The binder covers an acidic patch on a DUF4327 domain-containing protein from Oscillatoriales. Glutamates and aspartates on the target's helices, loops and C-terminal tail surround a short stretch containing phenylalanines and a glycine. The binder is a 125-residue nanobody, numbered sequentially along its chain, and it reaches this surface mainly through CDR2 and CDR3.

Target: MSQQVIHPMDKLQRQVNSLRESNIIKPTDSIWKIALLFGDKWVYWKKELEEFGFSMKDPISELLAVEAWEED

Starting design: QVQLVESGGGSVQAGGSLRLSCAASGQTFSIFAMGWFRQAPGKEREGVAALNLGTGSTYYADSVKGRFTVSLDNAKNTVYLQMNSLKPEDTALYYCAAATRRKGRILSASNYDYWGQGTQVTVSA

Modelled complex:
């Protein structure tokens, strides 16, 4: 029944955390800064972030703090 | 602790309108989202509309887009659901819900920690 599938938001979270670890972004930067780094892929990620209740003004630290991504 | 009280349910003919209200009280400072869910007899509870309280962004199930509008009155800590062009398929018990933690999609019931008692909406053909 369940294979563990890496959630798309987990992939995003990992990419954003890598940028934070490289000091390209800060935890206090707004989620909008992610748009500047992802180019034409941003349309997809913006939609996903909003569906999970994130605002573009929220700090990146709120994205990074999610421990598990749930689907219904 | 948060308390939610719905009101505004009732019976209308198809094509009619109703406005539901959800008043929040208690420790409301931690709420980041409020949503409306519905459950028809024999069916699972489904997300209808939701609102991010920080930004005012709104989210709708495909089945209600263009017909329903969710809004917030900050002064009253009250969220509204304006339901227009109602169909018999909209008949259900409607619940208000509030979320204090992010873990799922904003229209997913599992994301919500606090629930009202429900208000019945009945739409006759």
């Amino acid at each position: 029944m369940s294979q563990q599938v890496i959630h798309p938001m987990d992939k995003l979270q990992r990419q954003v955390n890598s940028l934070r670890e490289s000091n390209i972004i800060k935890p206090t930067d707004s989620i909008w800064k992610i748009a500047l780094l992802f180019g034409d892929k941003w349309v997809y990620w913006k939609k996903e972030l909003e569906e999970f209740g994130f605002s573009m003004k929220d700090p990146i630290s709120e994205l990074l703090a999610v421990e598990a991504w749930e689907e219904d | 602790q948060v308390q939610l009280v719905e009101s505004g349910g009732g019976s209308v003919q198809a094509g009619g309108s109703l406005r539901l209200s959800c008043a929040a009280s208690g420790q409301t400072f931690s709420i980041f989202a409020m949503g409306w869910f519905r459950q028809a007899p024999g069916k699972e509870r489904e997300g209808v509309a939701a609102l991010n309280l920080g930004t005012g962004s709104t989210y709708y199930a495909d089945s209600v887009k263009g017909r329903f509008t969710v809004s917030l009155d900050n002064a009253k800590n009250t969220v509204y659901l304006q339901m227009n062009s109602l169909k018999p398929e909209d008949t259900a018990l409607y619940y208000c819900a509030a979320a204090t933690r992010r873990k799922g999609r904003i229209l997913s019931a599992s994301n919500y920690d606090y629930w009202g008692q429900g208000t019945q909406v009945t739409v006759s053909a």

Every structure and outcome here is a computed prediction, and none is a laboratory measurement. The starting design is the first lead, and each variant is made from the current lead and compared with it.

## Variant 1: A109V

A109, in the binder's CDR3, only grazes the target's D72. With A109V, the binder is predicted to bind more tightly, and this variant becomes the current lead. The backbone of V109 hydrogen-bonds to D72. Alanine has the same backbone, so the branched side chain may help indirectly by adjusting the loop.

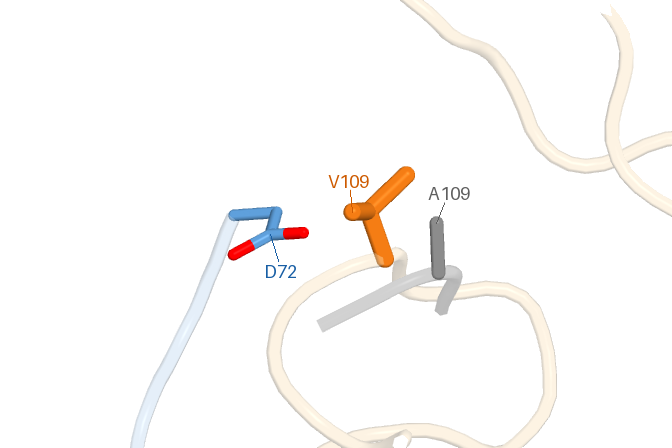
A109V beside the target's D72, with the old side chain in gray, the new one in orange and target residues in blue. Only one of the repeated predictions is pictured each time, with dashes for its possible hydrogen bonds; the text follows the consensus of the predictions, so the two can differ.

## Variant 2: K103D

K103 in CDR3 packs against the target's E70, forming a salt bridge and a backbone-to-backbone hydrogen bond with it. Compared with the current lead, K103D shows a predicted loss of affinity and is dropped. The backbone bond survives, and the binder's Y59 gains packing on the target's E50, but D103 puts a negative charge beside E70. Trading attraction for repulsion is the likely cost.

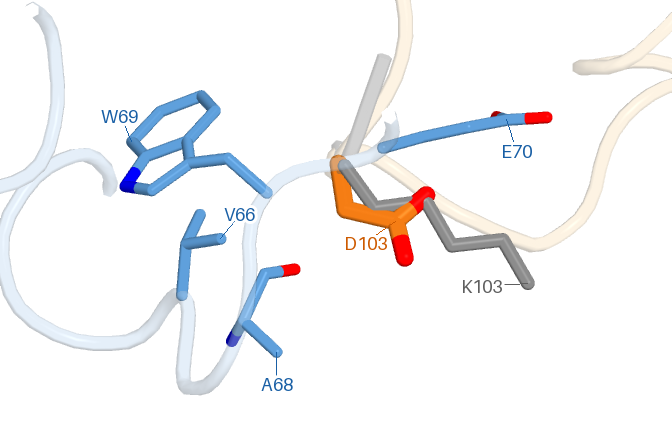
K103D with the target's V66, A68, W69 and E70.

## Variant 3: F32Q+S110D

F32 in CDR1 rests on the target's G53, and S110 in CDR3 hydrogen-bonds to the target's E70 and D72. Introduce F32Q+S110D and the result is a large decline in predicted binding. No reliable pose emerges. D110 may repel the acidic tail, though losing the aromatic ring at 32 could matter too.

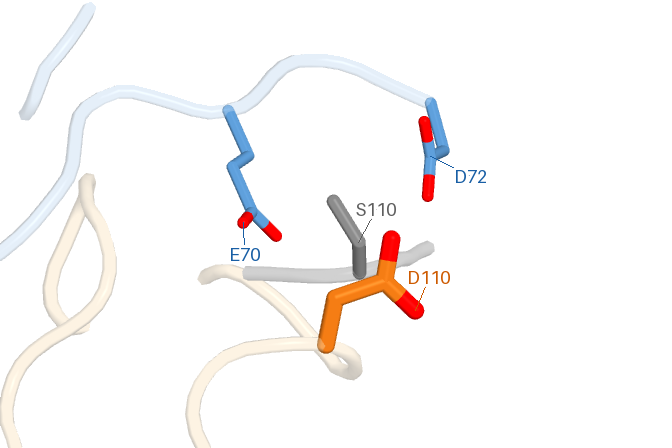
S110D with the target's E70 and D72.

## Variant 4: N52Y+S110R

N52 in CDR2 hydrogen-bonds to the target backbone at E50 and F54 and packs on G53, while S110 bonds to the target's tail. With N52Y+S110R, the modelled binder holds far less tightly. Its placement is uncertain. Arginine would suit the tail's charge, but both replacements may be too bulky for these close polar contacts.

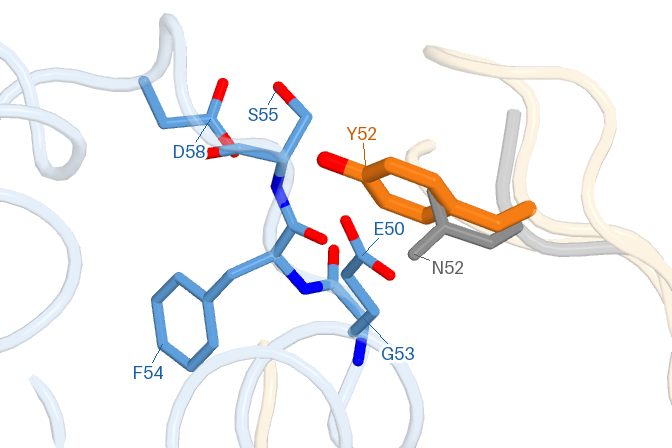
N52Y, laid onto the lead's pose, with the target's E50, G53, F54, S55 and D58.

## Variant 5: G54K+R105D

G54 in CDR2 lightly brushes the target's S55. R105 in CDR3 forms salt bridges with the target's E48, E51 and E71 and lies against F52. The binder carrying G54K+R105D shows a large loss of computed affinity. It has no dependable pose. An aspartate among those glutamates would probably be repelled, although the lysine's share is unknown.

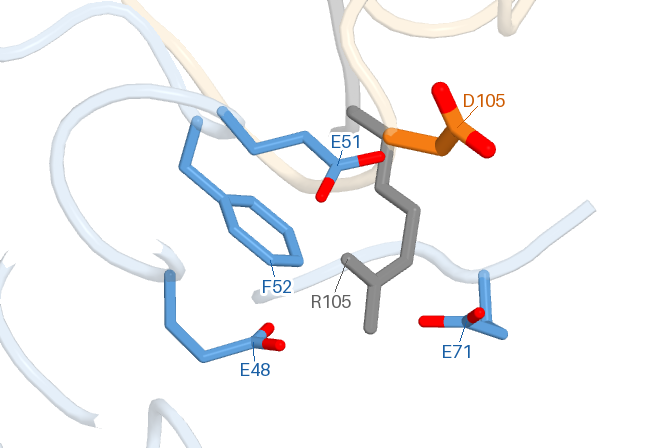
R105D, laid onto the lead's pose, with the target's E48, E51, F52 and E71.

## Variant 6: K103F+R105Y

The binder's K103 pairs with the target's E70, and R105 with the neighboring glutamate cluster. Introducing K103F+R105Y brings a steep decline in predicted binding. The complex is not confidently modelled. Aromatic rings can pack but cannot form salt bridges, so the missing positive charges are a plausible cause.

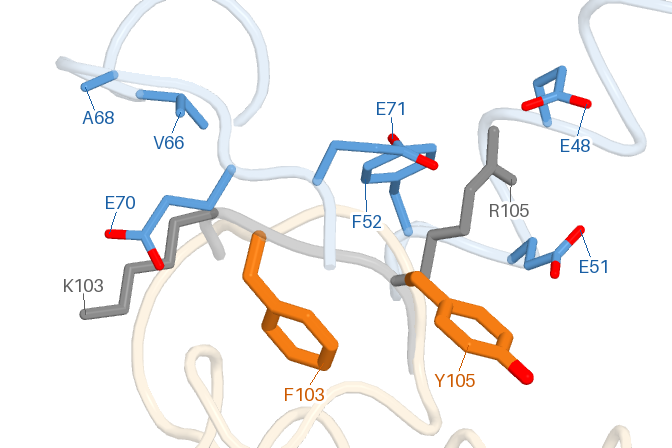
K103F+R105Y, laid onto the lead's pose, with target residues including E48, E51, F52, E70 and E71.

## Variant 7: R102S+G104W

R102 in CDR3 forms salt bridges with the target's D58 and E62, packs on G53 and F54, and hydrogen-bonds to the G53 backbone. The binder's G104 skims the target's F52 and E70. With R102S+G104W, binding is expected to be much weaker. No trustworthy pose remains. Serine lacks arginine's reach and charge, and tryptophan may crowd the loop.

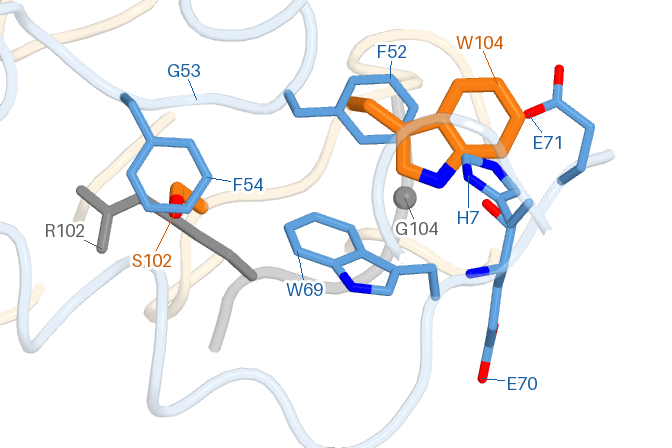
R102S+G104W, laid onto the lead's pose, with target residues including F52, G53, F54 and E70.

## Variant 8: F32T+R102N

The binder's F32 and R102 both lean on the target's G53, and R102 extends to D58 and E62. Against the current lead, F32T+R102N shows a large predicted drop in affinity. The binding arrangement is unresolved. Both side chains shrink and a charge disappears, so lost packing and lost salt bridges could each contribute.

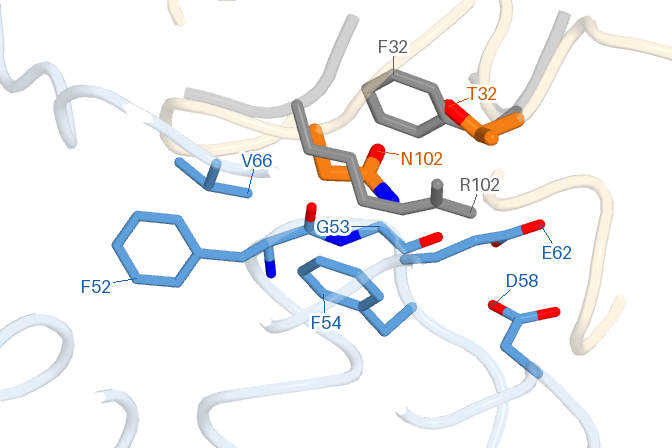
F32T+R102N with target residues including G53, F54, D58 and E62.

## Variant 9: R105W

The binder's R105 combines packing on the target's F52 with salt bridges to E48, E51 and E71. Introduce R105W and predicted binding falls sharply. There is no convincing pose, and this time a single mutation is responsible. Tryptophan offers ample packing surface, which suggests that the site needs arginine's charge and flexible reach.

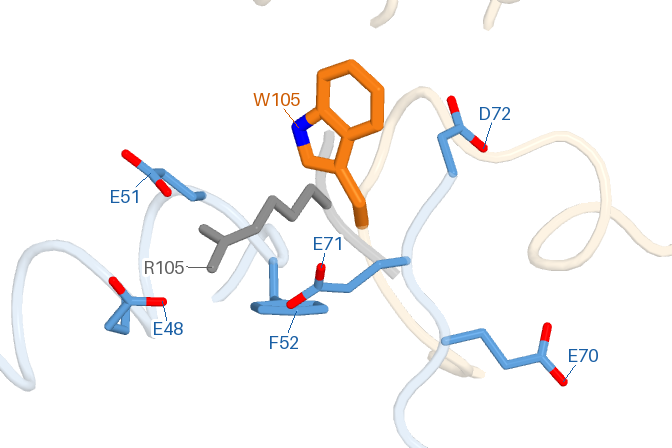
R105W with the target's E48, E51, F52, E70, E71 and D72.

## Variant 10: N52Q+R105L

The binder's N52 bonds to the target backbone at E50 and F54, and R105 sits among the target's glutamates. With N52Q+R105L, the binder is predicted to bind far less tightly. Its position cannot be pinned down. Leucine's lack of charge may be explanation enough, so little can be said about the longer amide at 52.

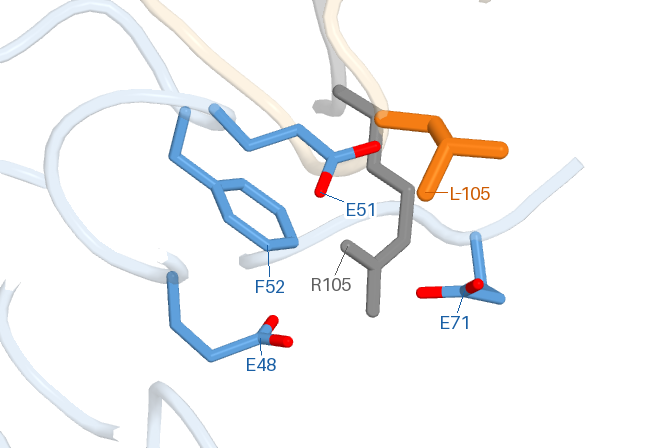
R105L, laid onto the lead's pose, with the target's E48, E51, F52 and E71.

## Variant 11: K103Y+R105H

K103 and R105 supply the binder's salt bridges to the target's E70 and to E48, E51 and E71, respectively. The binder carrying K103Y+R105H shows a loss of modelled affinity. The drop is milder than for the other R105 variants, which the uncertain pose cannot explain. Tyrosine and mostly neutral histidine are probably poor partners for these acids.

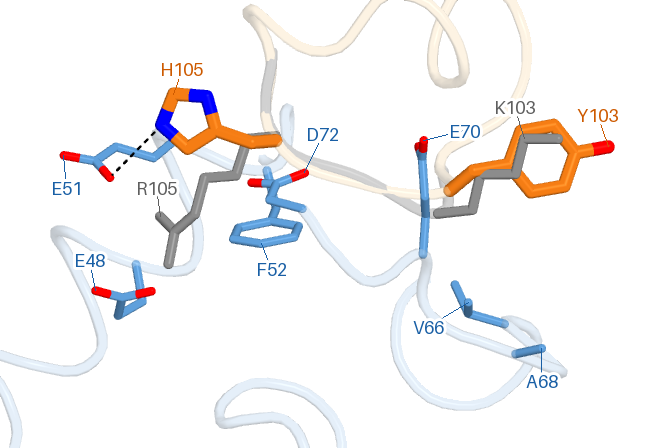
K103Y+R105H with target residues including E48, E51, F52, E70 and D72.

## Variant 12: Y59R+G104R

Y59 in CDR2 hydrogen-bonds to the target's E50 backbone and packs on E51, while G104 lies just at the edge of the target's F52 and E70. Introducing Y59R+G104R gives a large decline in computed binding. No stable placement is found. Added positive charge is not sufficient even on this acidic surface, perhaps because position 104 needs glycine's small size or flexibility.

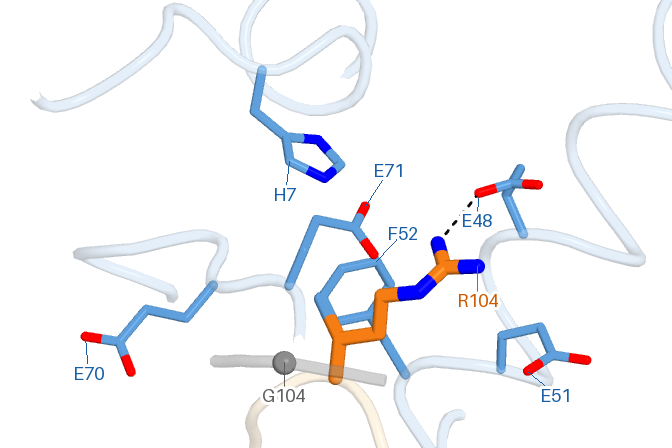
G104R with target residues including E48, E51, F52, E70 and E71.

## Variant 13: R102H+I106W

The binder's R102 reaches across the target's G53 and F54 to D58 and E62, and I106 in CDR3 shares a backbone hydrogen bond with the target's E51. With R102H+I106W, predicted binding is much weaker. The pose is unreliable. Histidine probably cannot keep the salt bridges, and tryptophan could push the backbones apart.

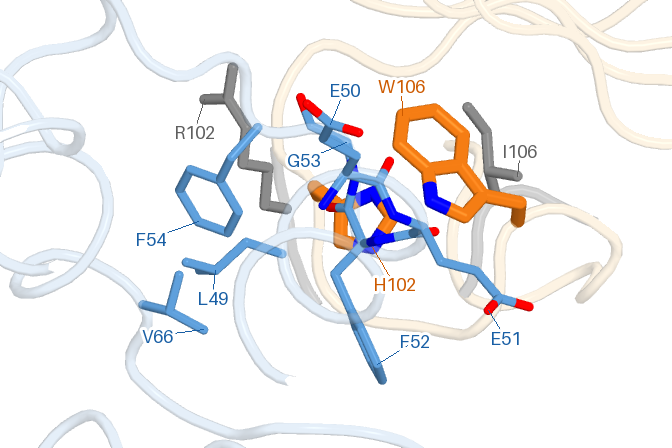
R102H+I106W, laid onto the lead's pose, with target residues including E51, F52, G53 and F54.

## Variant 14: V109F+S110G

The binder's V109 and S110 both hydrogen-bond to the target's D72, and S110 also reaches E70. Relative to the current lead, V109F+S110G shows a predicted loss of affinity. The new contacts cannot be read with confidence. Removing the serine hydroxyl or adding a bulky ring could loosen the hold on the tail.

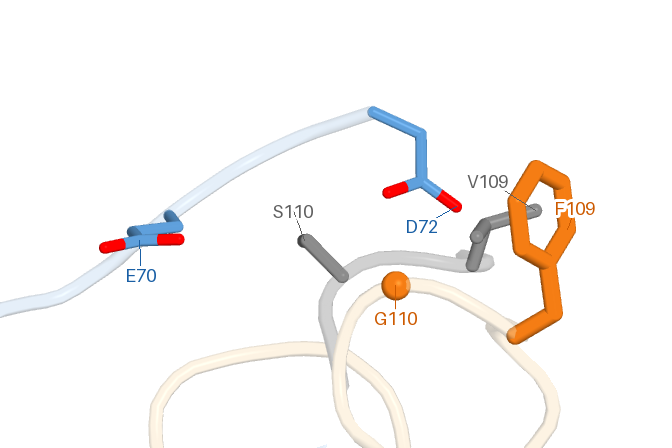
V109F+S110G with the target's E70 and D72.

## Variant 15: Y59D+R101S

The binder's Y59 touches the target's E50 backbone and E51, whereas R101 in CDR3 has no persistent target contact. Introduce Y59D+R101S and predicted binding improves, making this the current lead. D59 sits near the like-charged E51 and S101 makes no steady contact, so neither explains the gain directly.

CDR3 seems to resettle. R102 gains packing on the target's F52 but loses its bond to the G53 backbone, R105 swaps E71 for D72, I106 packs on E51, and S108 loses its bond to D72. Either mutation could drive this.

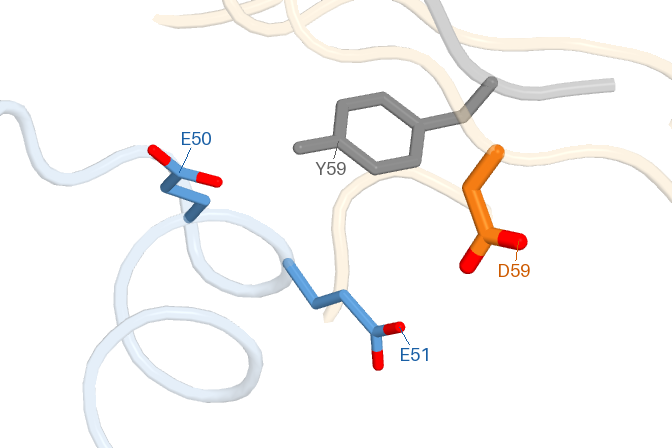
Y59D with the target's E50 and E51.

## Variant 16: G54D

The binder's G54 makes only glancing contact with the target's S55. With G54D, the binder is expected to bind far less tightly, and the mutation is dropped. D54 packs on and hydrogen-bonds to the target's S55 and forms a salt bridge with K57, but it also approaches the target's D58. That repulsion, or the loss of glycine's backbone freedom, may outweigh the new contacts.

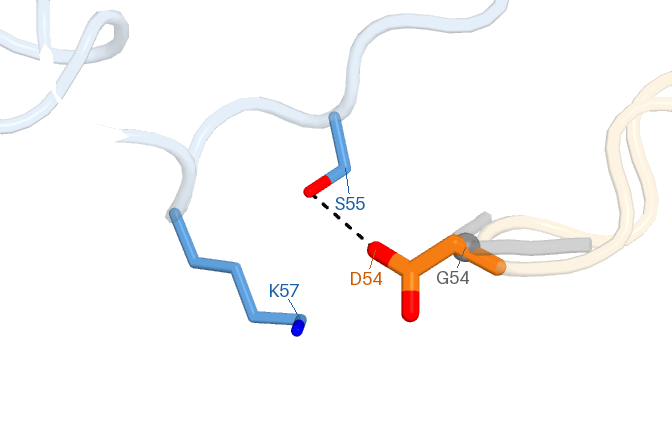
G54D with the target's S55 and K57.

## Variant 17: T55S+V109A

T55 in CDR2 packs on the target's E50 and S55, and V109 no longer has a steady target contact in the current lead. The binder carrying T55S+V109A shows a gain in predicted affinity and takes the lead. Its S55 keeps only the packing on E50, and A109 makes no lasting contact. These contacts do not explain the gain, though valine's earlier benefit may have lapsed when CDR3 shifted.

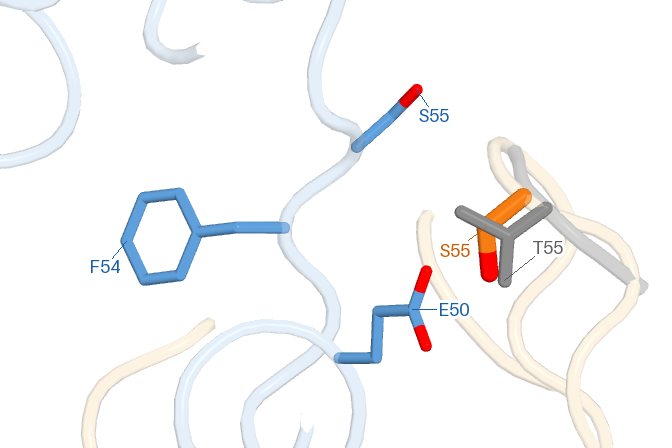
T55S with the target's E50, F54 and S55.

## What this target wants

The best design overall is variant 17, which carries T55S+Y59D+R101S, with position 109 back at alanine. It is predicted to bind far better than the starting design, with a moderately confident interface.

Final design: QVQLVESGGGSVQAGGSLRLSCAASGQTFSIFAMGWFRQAPGKEREGVAALNLGSGSTDYADSVKGRFTVSLDNAKNTVYLQMNSLKPEDTALYYCAAATSRKGRILSASNYDYWGQGTQVTVSA

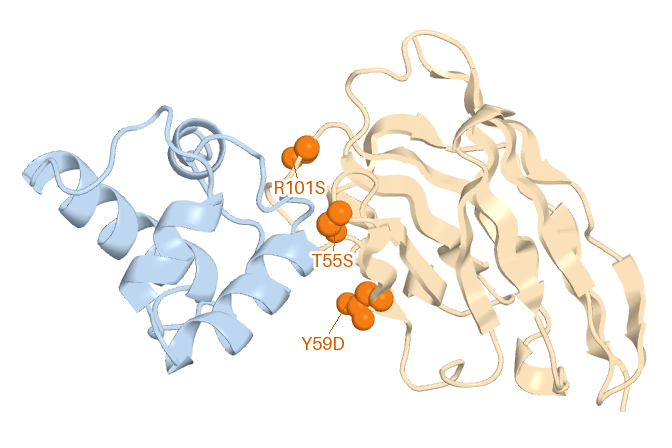
The final complex, with the target in pale blue, the binder in pale orange and side chains that differ from the start as orange spheres.

The predictions favor long, positively charged side chains at specific CDR3 positions. R105 pairs with the target's E48, E51 and D72 and packs on F52. R102 crosses the target's F52, G53 and F54 to reach D58 and E62, although it was never mutated alone. Lysine beats aspartate at 103, where the binder's backbone bonds to the target's E70.

Around these, the favored design relies on close hydrogen bonds: N52 to the target backbone at E50 and F54, I106's backbone to E51, and S110 to E70. Small serines at binder positions 55 and 57 rest on the target's E50. Glycine looks safest at binder positions 54 and 104, and phenylalanine at 32, though the evidence for 104 and 32 comes only from paired mutations.

The predictions argue against replacing the interface arginines, crowding the loops with bulky residues, and placing acids at 54 or 103. Net charge alone is a poor guide, since the best design accepts D59 near the target's E51 and does without R101. Positive charge appears to count where it can reach an acidic partner.